Design review of a minibinder against RecX

The target was regulatory protein RecX from Geomicrobium sp. JCM 19039, possibly a single domain of it.

Target sequence: MYLQDKGVKDQWIQRALKIYTYDQQLETARTVVNKNDRVDRDSIQMRKKKHTDRLTRQGFTFDVIQEALAQFDWDRSDETVALEKIAEKQLRKLQRKYEGRELEQRFTQQLMQRGFQYQEIQAYLNKQTDMEE

Starting binder sequence: MEESIREAVRRIREILERGDPDAREAIERVLDEYFLDFYFSRDEKAQDLAPVLLAFAMGYYTEEEFREKFEEILRS

The predicted pose of the binder on its target:
């Protein structure tokens, strides 16, 4: 009788739907990442954080989010462009008030708050010194 | 306090306890790995640690000054 078999069939169906649900969630998460990714102002680390926050609010699981971000094609040249745009603006702003060590510390902190890495920020600062000479 | 912050604090303490000449470089790696976790933490101690870690990485503190400041912030 159909009702007597429902428990076994329901478990099989539920397991099958969990598989489809993961794959459907993953494809949807990938679409959300592609649609909402913005390159020209944020570090890659900050872009990942923003996508994680968005996908978490929308109800995706951690495993789905991590896989969607792992499959996304992160272009490291985008990082350099984003850094240069933000760094130029922030350096001009801070130079009005600060110089020397205090300028460099405040600048570095502000860029790390945007998810840029310490070494790439220091490389930017070194380039600024070399170009001025 | 978040688990990532506890791990970062544990690593920093181990670096300082070793007393190796490369402590500053080791803490730079902790900075690159955990800075956003400190900055976005809801824990005020973690938020206060971020600029102190950065100041040490940039050479503005001696190791002794950093250790004192680091542990002062962590004290309850």
């Amino acid at each position: 009788m159909y009702l007597q078999d429902k428990g076994v069939k329901d478990q099989w169906i539920q397991r099958a739907l969990k598989i489809y649900t993961y794959d459907q969630q993953l494809e949807t998460a990938r679409t959300v990442v592609n649609k909402n990714d913005r390159v020209d102002r944020d570090s890659i680390q900050m872009r990942k954080k923003k996508h994680t926050d968005r996908l978490t609010r929308q109800g995706f699981t951690f495993d789905v989010i991590q896989e969607a971000l792992a499959q996304f094609d992160w272009d490291r040249s985008d990082e350099t462009v984003a850094l240069e745009k933000i760094a130029e603006k922030q350096l001009r702003k801070l130079q009005r008030k600060y110089e020397g060590r205090e300028l460099e510390q405040r600048f570095t902190q502000q860029l790390m708050q945007r998810g840029f890495q310490y070494q790439e920020i220091q490389a930017y600062l070194n380039k600024q010194t070399d170009m001025e000479e | 306090m978040e688990e990532s912050i506890r791990e970062a604090v544990r690593r920093i303490r181990e670096i300082l306890e070793r007393g190796d000449p490369d402590a500053r470089e080791a803490i730079e790696r902790v900075l690159d790995e955990y800075f956003l976790d400190f900055y976005f933490s809801r824990d005020e101690k973690a938020q206060d640690l971020a600029p102190v870690l950065l100041a040490f990485a940039m050479g503005y503190y001696t190791e002794e000054e950093f250790r004192e400041k680091f542990e002062e912030i962590l004290r309850s």

Every structure and outcome here was computed, and none has been confirmed by experiment.

The first trial, F35E, severely compromised predicted affinity. Phe35, on the binder's second helix, had rested against the target's Met112 and Gln113, and with glutamate there the complex could not be modelled reliably. A charged carboxylate was probably a poor substitute for a nonpolar ring beside methionine. The starting design remained the reference, the best design so far against which each change was judged.

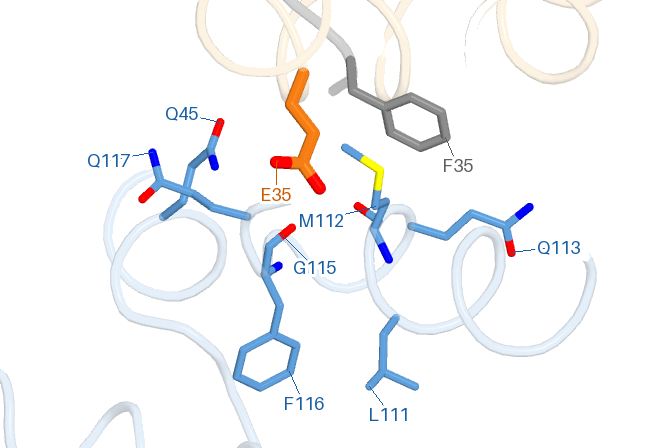
F35E laid onto the earlier design's pose near target Met112 and Gln113, with the old side chain gray, the new one orange and target residues blue. Each close-up shows one of several predicted models, with close polar atoms joined by dashes; the discussion ignores those that don't recur across predictions.

M58S was predicted to lower affinity. Met58, on the binder's third helix, had reached across the target's Glu104, Gln105, Thr108 and Tyr118. Serine gave up that packing and made only a hydrogen bond from its backbone to target Arg101, apparently too little to replace the surface a long side chain had covered.

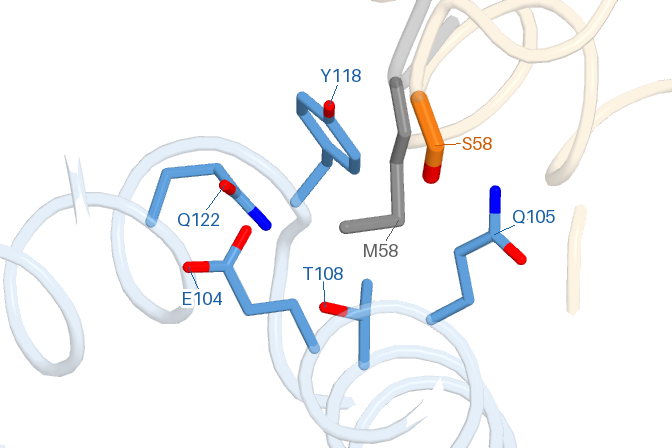
M58S with target Glu104, Gln105, Thr108 and Tyr118.

The computed effect of L54Y on binding was strongly unfavorable. The binder's Leu54, a turn before Met58, had sat against target Thr108, Gln109 and Tyr118. The tyrosine variant had no dependable placement, so its contacts could not be read, but a large, rigid ring may have crowded the site.

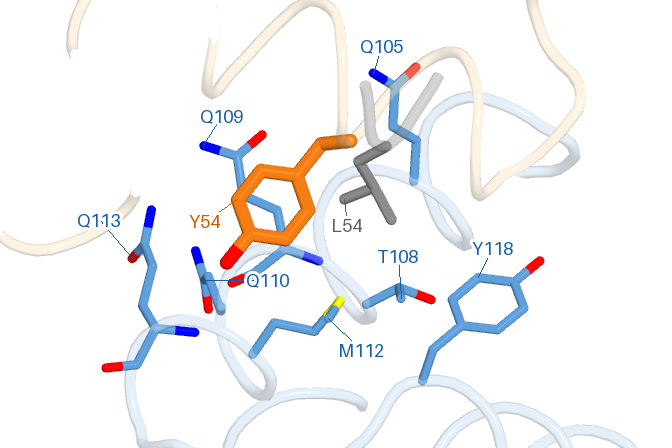
L54Y laid onto the earlier design's pose, with target Thr108, Gln109 and Tyr118.

M58A made the binder bind worse in the prediction. Its position on the target became uncertain. A methyl group could hardly span the patch from target Glu104 to Tyr118 as methionine had, which suggested that serine's trouble had been shortness more than polarity.

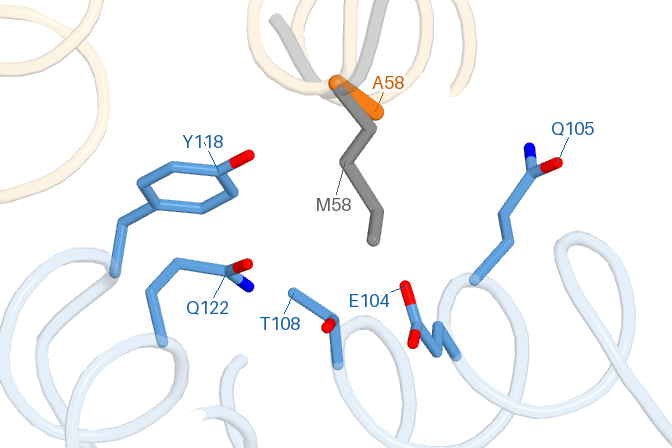
M58A with target Glu104, Gln105, Thr108 and Tyr118.

After M58I, the binder was expected to hold the target more loosely than the reference did. Again the bound arrangement was uncertain. Isoleucine is hydrophobic and close to methionine in volume, but it is shorter and branches next to the backbone, so reach and shape seemed to matter on the patch around target Thr108.

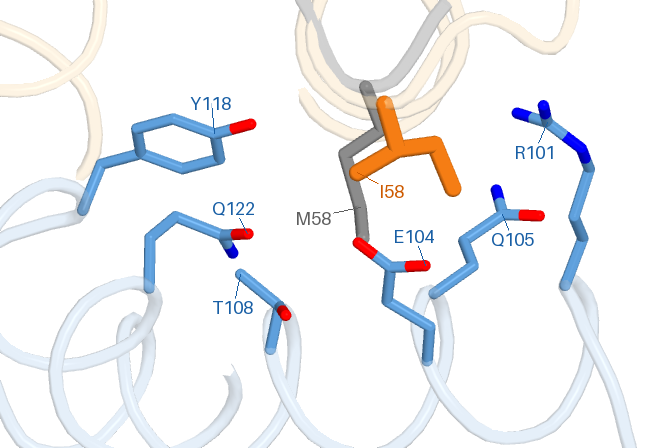
M58I with target Arg101, Glu104, Gln105, Thr108 and Tyr118.

Predicted affinity fell sharply with F35L. Leucine kept the binder's position 35 nonpolar, yet no trustworthy complex emerged. Taken with the glutamate result, this suggested that target Met112 and Gln113 needed the broad, flat face of the ring, and that hydrophobicity alone was insufficient.

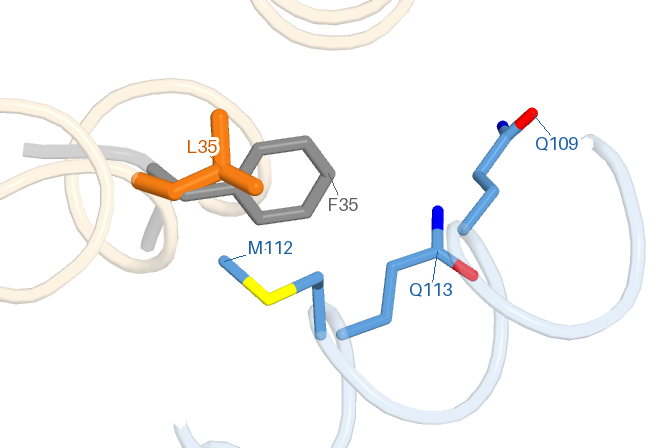
F35L with target Gln109, Met112 and Gln113.

Variant L31S was modelled as strongly affinity-lowering. Leu31, a turn before Phe35 on the binder's second helix, had leaned on target Met112, and the serine variant could not be placed with confidence. A small polar group may have left the methionine poorly covered or loosened the binder's own helical packing.

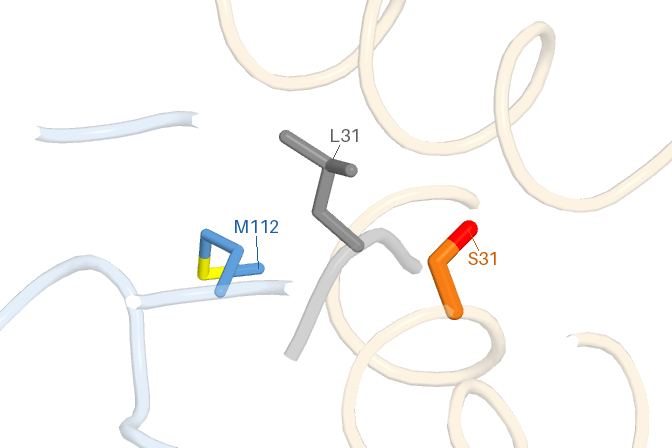
L31S with target Met112.

The effect of E28R on predicted binding was strongly favorable. Glu28, on the binder's second helix, had lain against target Tyr118, and arginine did the same, so the contacts did not explain the gain. Arginine's long chain and flat, positive tip often suit an aromatic ring better than a carboxylate does, which was one possible reason. E28R was carried forward into the new reference.

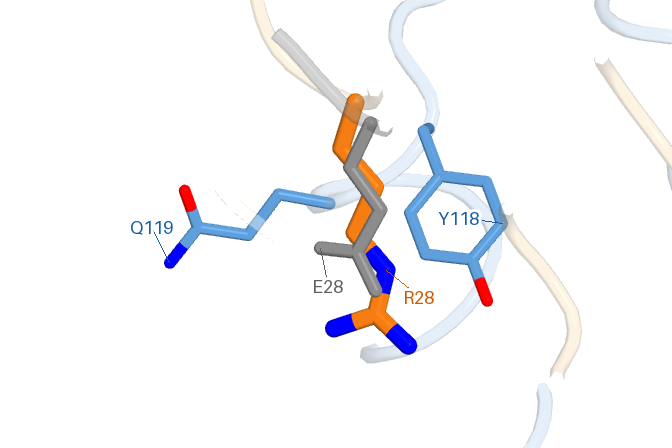
E28R with target Tyr118 and Gln119.

M58F was predicted to make the binder bind much worse. Phenylalanine kept contact with target Gln105, Thr108 and Tyr118 and added a backbone hydrogen bond to Arg101, but lost Glu104. The binder's Tyr60, in the loop after the third helix, lost both its packing against target Arg101 and its hydrogen bond to that residue's backbone, and bonded to Gln105 instead. Binder Leu54 picked up target Met112. The stiff ring appeared to have shifted this end of the interface, where slender, flexible methionine had fitted better than any replacement.

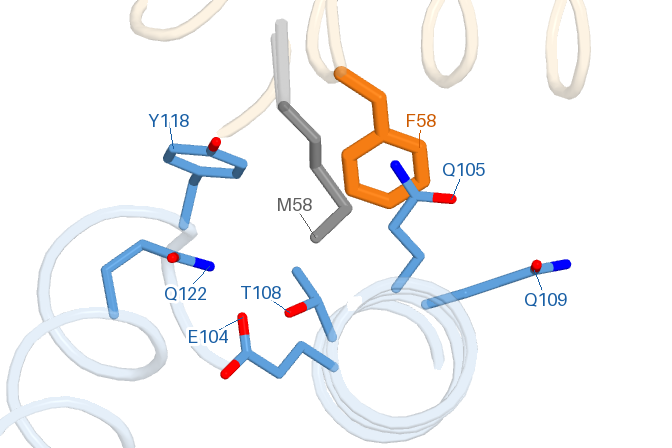
M58F with target Glu104, Gln105, Thr108 and Tyr118.

With L36M, the binder was expected to grip the target more tightly than the reference did. Leu36, on the binder's second helix, had touched target Gln45, Met46, Gln113 and Gly115. Methionine let go of Gln113, kept the others and reached Lys49 and Arg114. Its longer, unbranched chain plausibly lay better along the nonpolar stems of those basic residues. The reference now carried E28R+L36M.

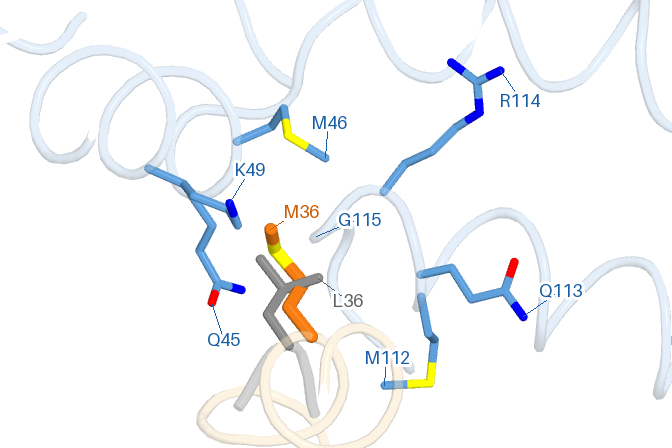
L36M with target Gln45, Met46, Lys49, Gln113, Arg114 and Gly115.

Computed affinity was badly compromised by L54F. In the reference, binder Leu54 met target Thr108 and Gln109. Phenylalanine added Gln105 and Met112, and binder Arg28 gained a hydrogen bond to target Tyr118. However, the hydrogen bonds from binder Ala57's backbone to Tyr118 and from binder Tyr60 to Arg101's backbone both disappeared. The ring may have wedged the third helix out of position. Since it fared badly without tyrosine's hydroxyl, bulk was the likelier problem for both.

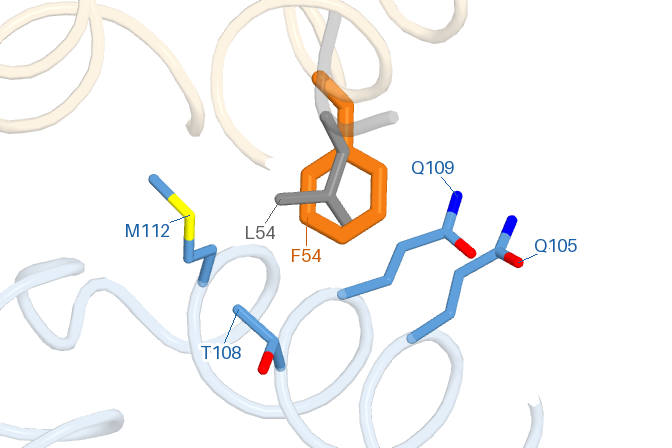
L54F with target Gln105, Thr108, Gln109 and Met112.

Variant F40R was predicted to reduce affinity. Phe40, on the binder's second helix, had covered target Met46 and Lys49. Arginine lost Met46 and, while still touching Lys49, brought its own positive charge close to the lysine's. Repulsion and lost nonpolar contact probably outweighed a new contact between binder Leu54 and target Gln105.

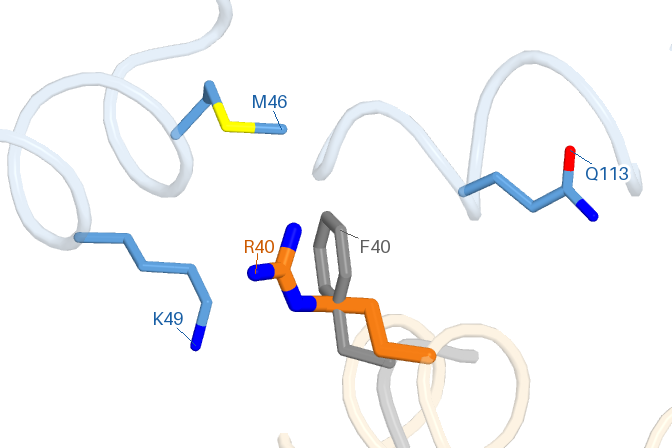
F40R with target Met46, Lys49 and Gln113.

D32N was essentially neutral for computed binding. Asp32, on the binder's second helix, had rested against target Gln117, hydrogen-bonded to the backbone of Tyr118 and bonded through its own backbone to Gln45. Asparagine preserved all of this and added a hydrogen bond to target Gln119, without clear benefit. The site seemed to need a short hydrogen-bonding side chain, whether charged or not. The reference kept aspartate.

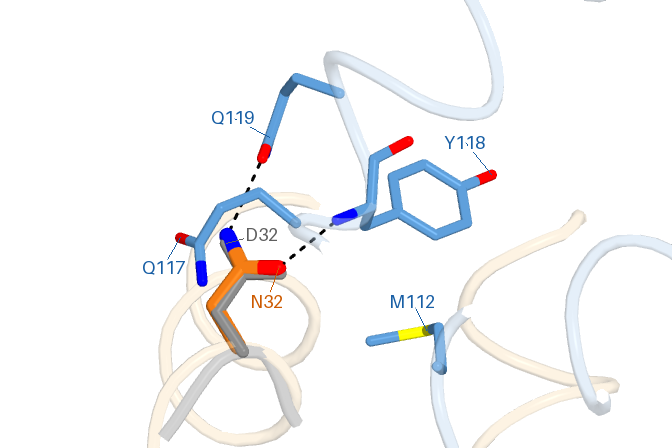
D32N with target Gln117, Tyr118 and Gln119.

A55N made no appreciable difference to predicted binding. Ala55, on the binder's third helix, had only grazed target Gln105, and asparagine did likewise. This peripheral position evidently had room for a modest polar group but gained nothing from it, and the change was not retained.

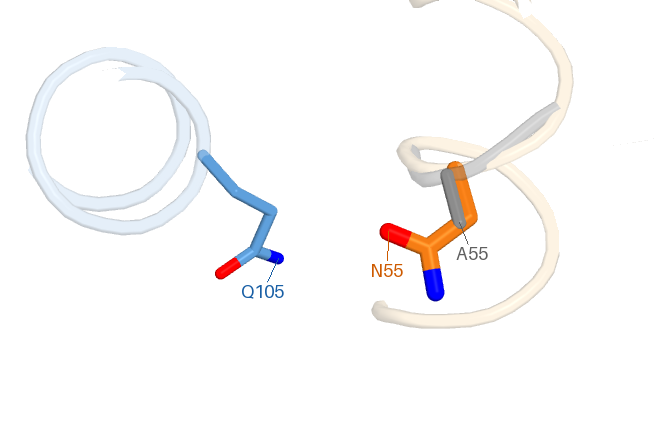
A55N with target Gln105.

After A55Y, the binder's modelled hold on the target was looser than the reference's. Tyrosine formed no consistent target contact in place of alanine's light brush with Gln105, and binder Tyr60 lost its hydrogen bond to the backbone of target Arg101. Unlike asparagine, the large ring may have disturbed the seating of the nearby loop.

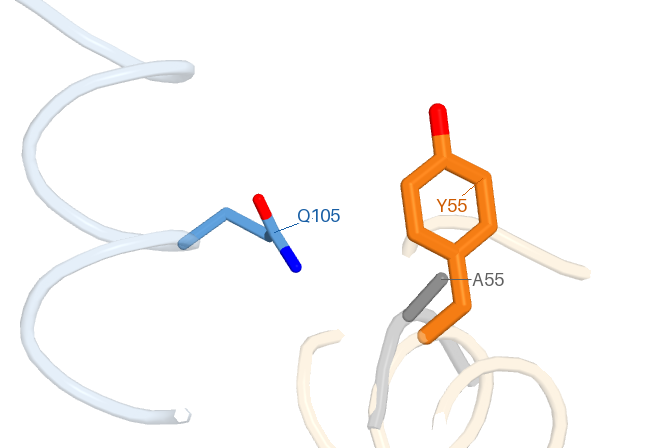
A55Y with target Gln105.

Predicted affinity declined with D32V. Valine only skimmed target Met112 and Tyr118, losing aspartate's hydrogen bonds and its contact with Gln117. Binder Met36 left target Met46, Lys49 and Arg114 for Gln113, while binder Pro51 gained a backbone hydrogen bond to target Gln105 and Leu54 came against that same residue. Valine's side chain cannot hydrogen-bond, so, given the tolerance of asparagine, the polar link to Tyr118's backbone probably helped to position the second helix.

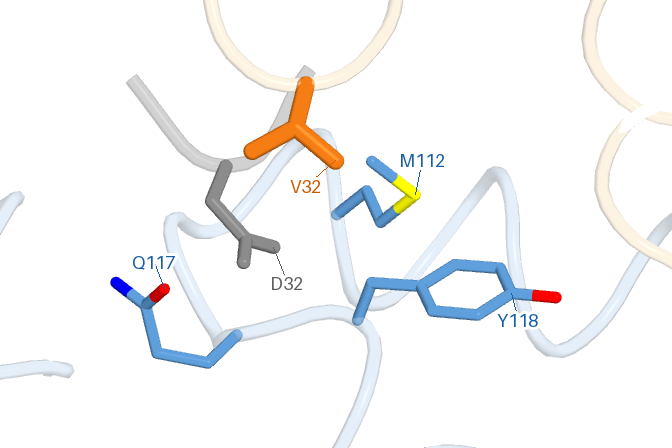
D32V with target Met112, Gln117 and Tyr118.

Variant L54V roughly preserved computed affinity. Valine met target Thr108 and Gln109 as leucine had. Binder Pro51 gained a backbone hydrogen bond to target Gln105, and binder Ala57 settled against target Tyr118. A somewhat smaller aliphatic side chain thus seemed adequate where aromatic rings had fared poorly. The reference kept leucine.

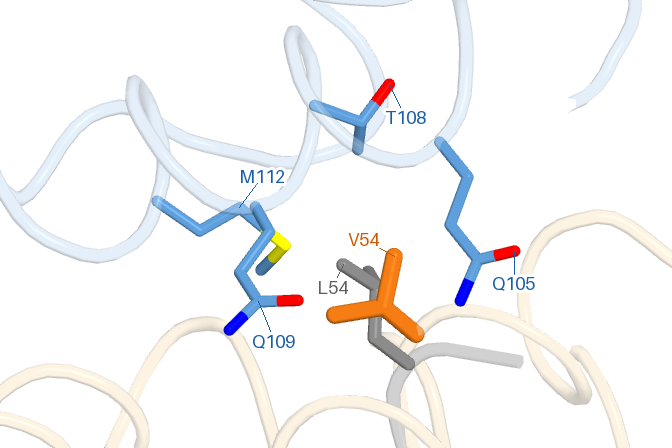
L54V with target Gln105, Thr108, Gln109 and Met112.

The predicted effect of Y39L on binding was heavily unfavorable. Tyr39, on the binder's second helix, had lain against target Gln113. Leucine still did so, but binder Met36 lost target Lys49 and Arg114, the partners it had gained over Leu36. The tyrosine ring may have supported the methionine as well as covering the glutamine, although the contacts only partly explained so large a drop.

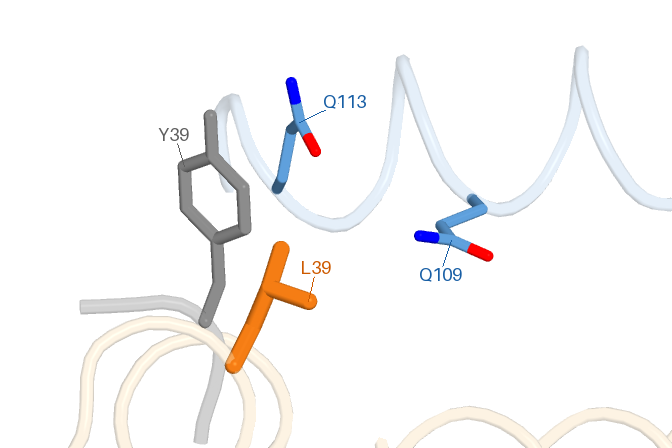
Y39L with target Gln109 and Gln113.

L54G made the binder bind far worse in the model. No reliable complex was obtained. Glycine removed the side chain that had met target Thr108 and Gln109, and it also tends to destabilize helices. Either effect could have contributed, and the series as a whole pointed to a medium-sized aliphatic residue at binder position 54.

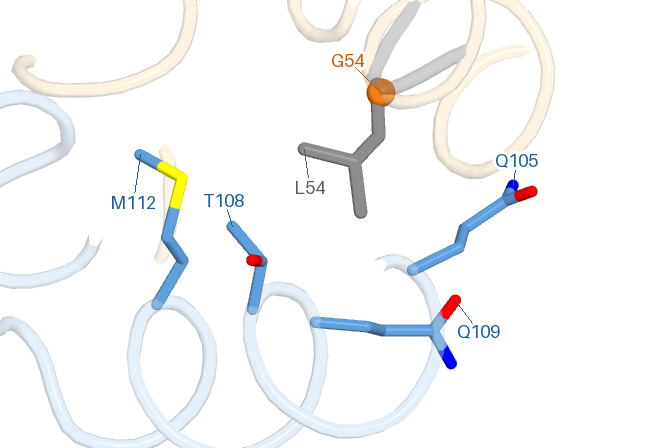
L54G laid onto the earlier design's pose, with target Gln105, Thr108, Gln109 and Met112.

The best design overall was E28R+L36M, which had a confidently modelled interface and was predicted to bind far better than the starting design.

Final binder sequence: MEESIREAVRRIREILERGDPDAREAIRRVLDEYFMDFYFSRDEKAQDLAPVLLAFAMGYYTEEEFREKFEEILRS

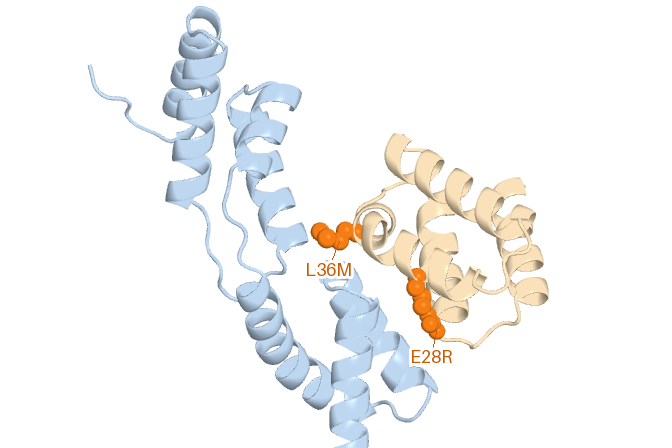
The whole final complex, with the target pale blue, the binder pale orange and the changed side chains, Arg28 and Met36, as orange spheres.

On the binder's second helix, the predictions favored arginine at position 28 against target Tyr118, and aspartate or asparagine at 32 to hydrogen-bond to that tyrosine's backbone. They favored aromatic rings at 35 and 39 over the target's Met112 and Gln113 patch, methionine at 36 reaching toward Lys49 and Arg114, and phenylalanine at 40 over Met46 and Lys49. Leucine at 31 was also worth keeping, although it was not among the final design's target contacts.

On the binder's third helix, the predictions favored leucine or valine at 54 against target Thr108 and Gln109, alanine or asparagine at 55, and methionine at 58 spanning Glu104 to Tyr118. Binder Ala57 and Tyr60 were never varied, but their hydrogen bonds to target Tyr118 and Arg101 looked worth preserving, since one or both vanished in several weaker variants. The predictions disfavored aromatic bulk at binder positions 54, 55 and 58, glycine at 54, short or branched residues at 58, serine at 31, valine at 32, loss of the rings at 35 and 39, and a positive charge at 40 beside target Lys49.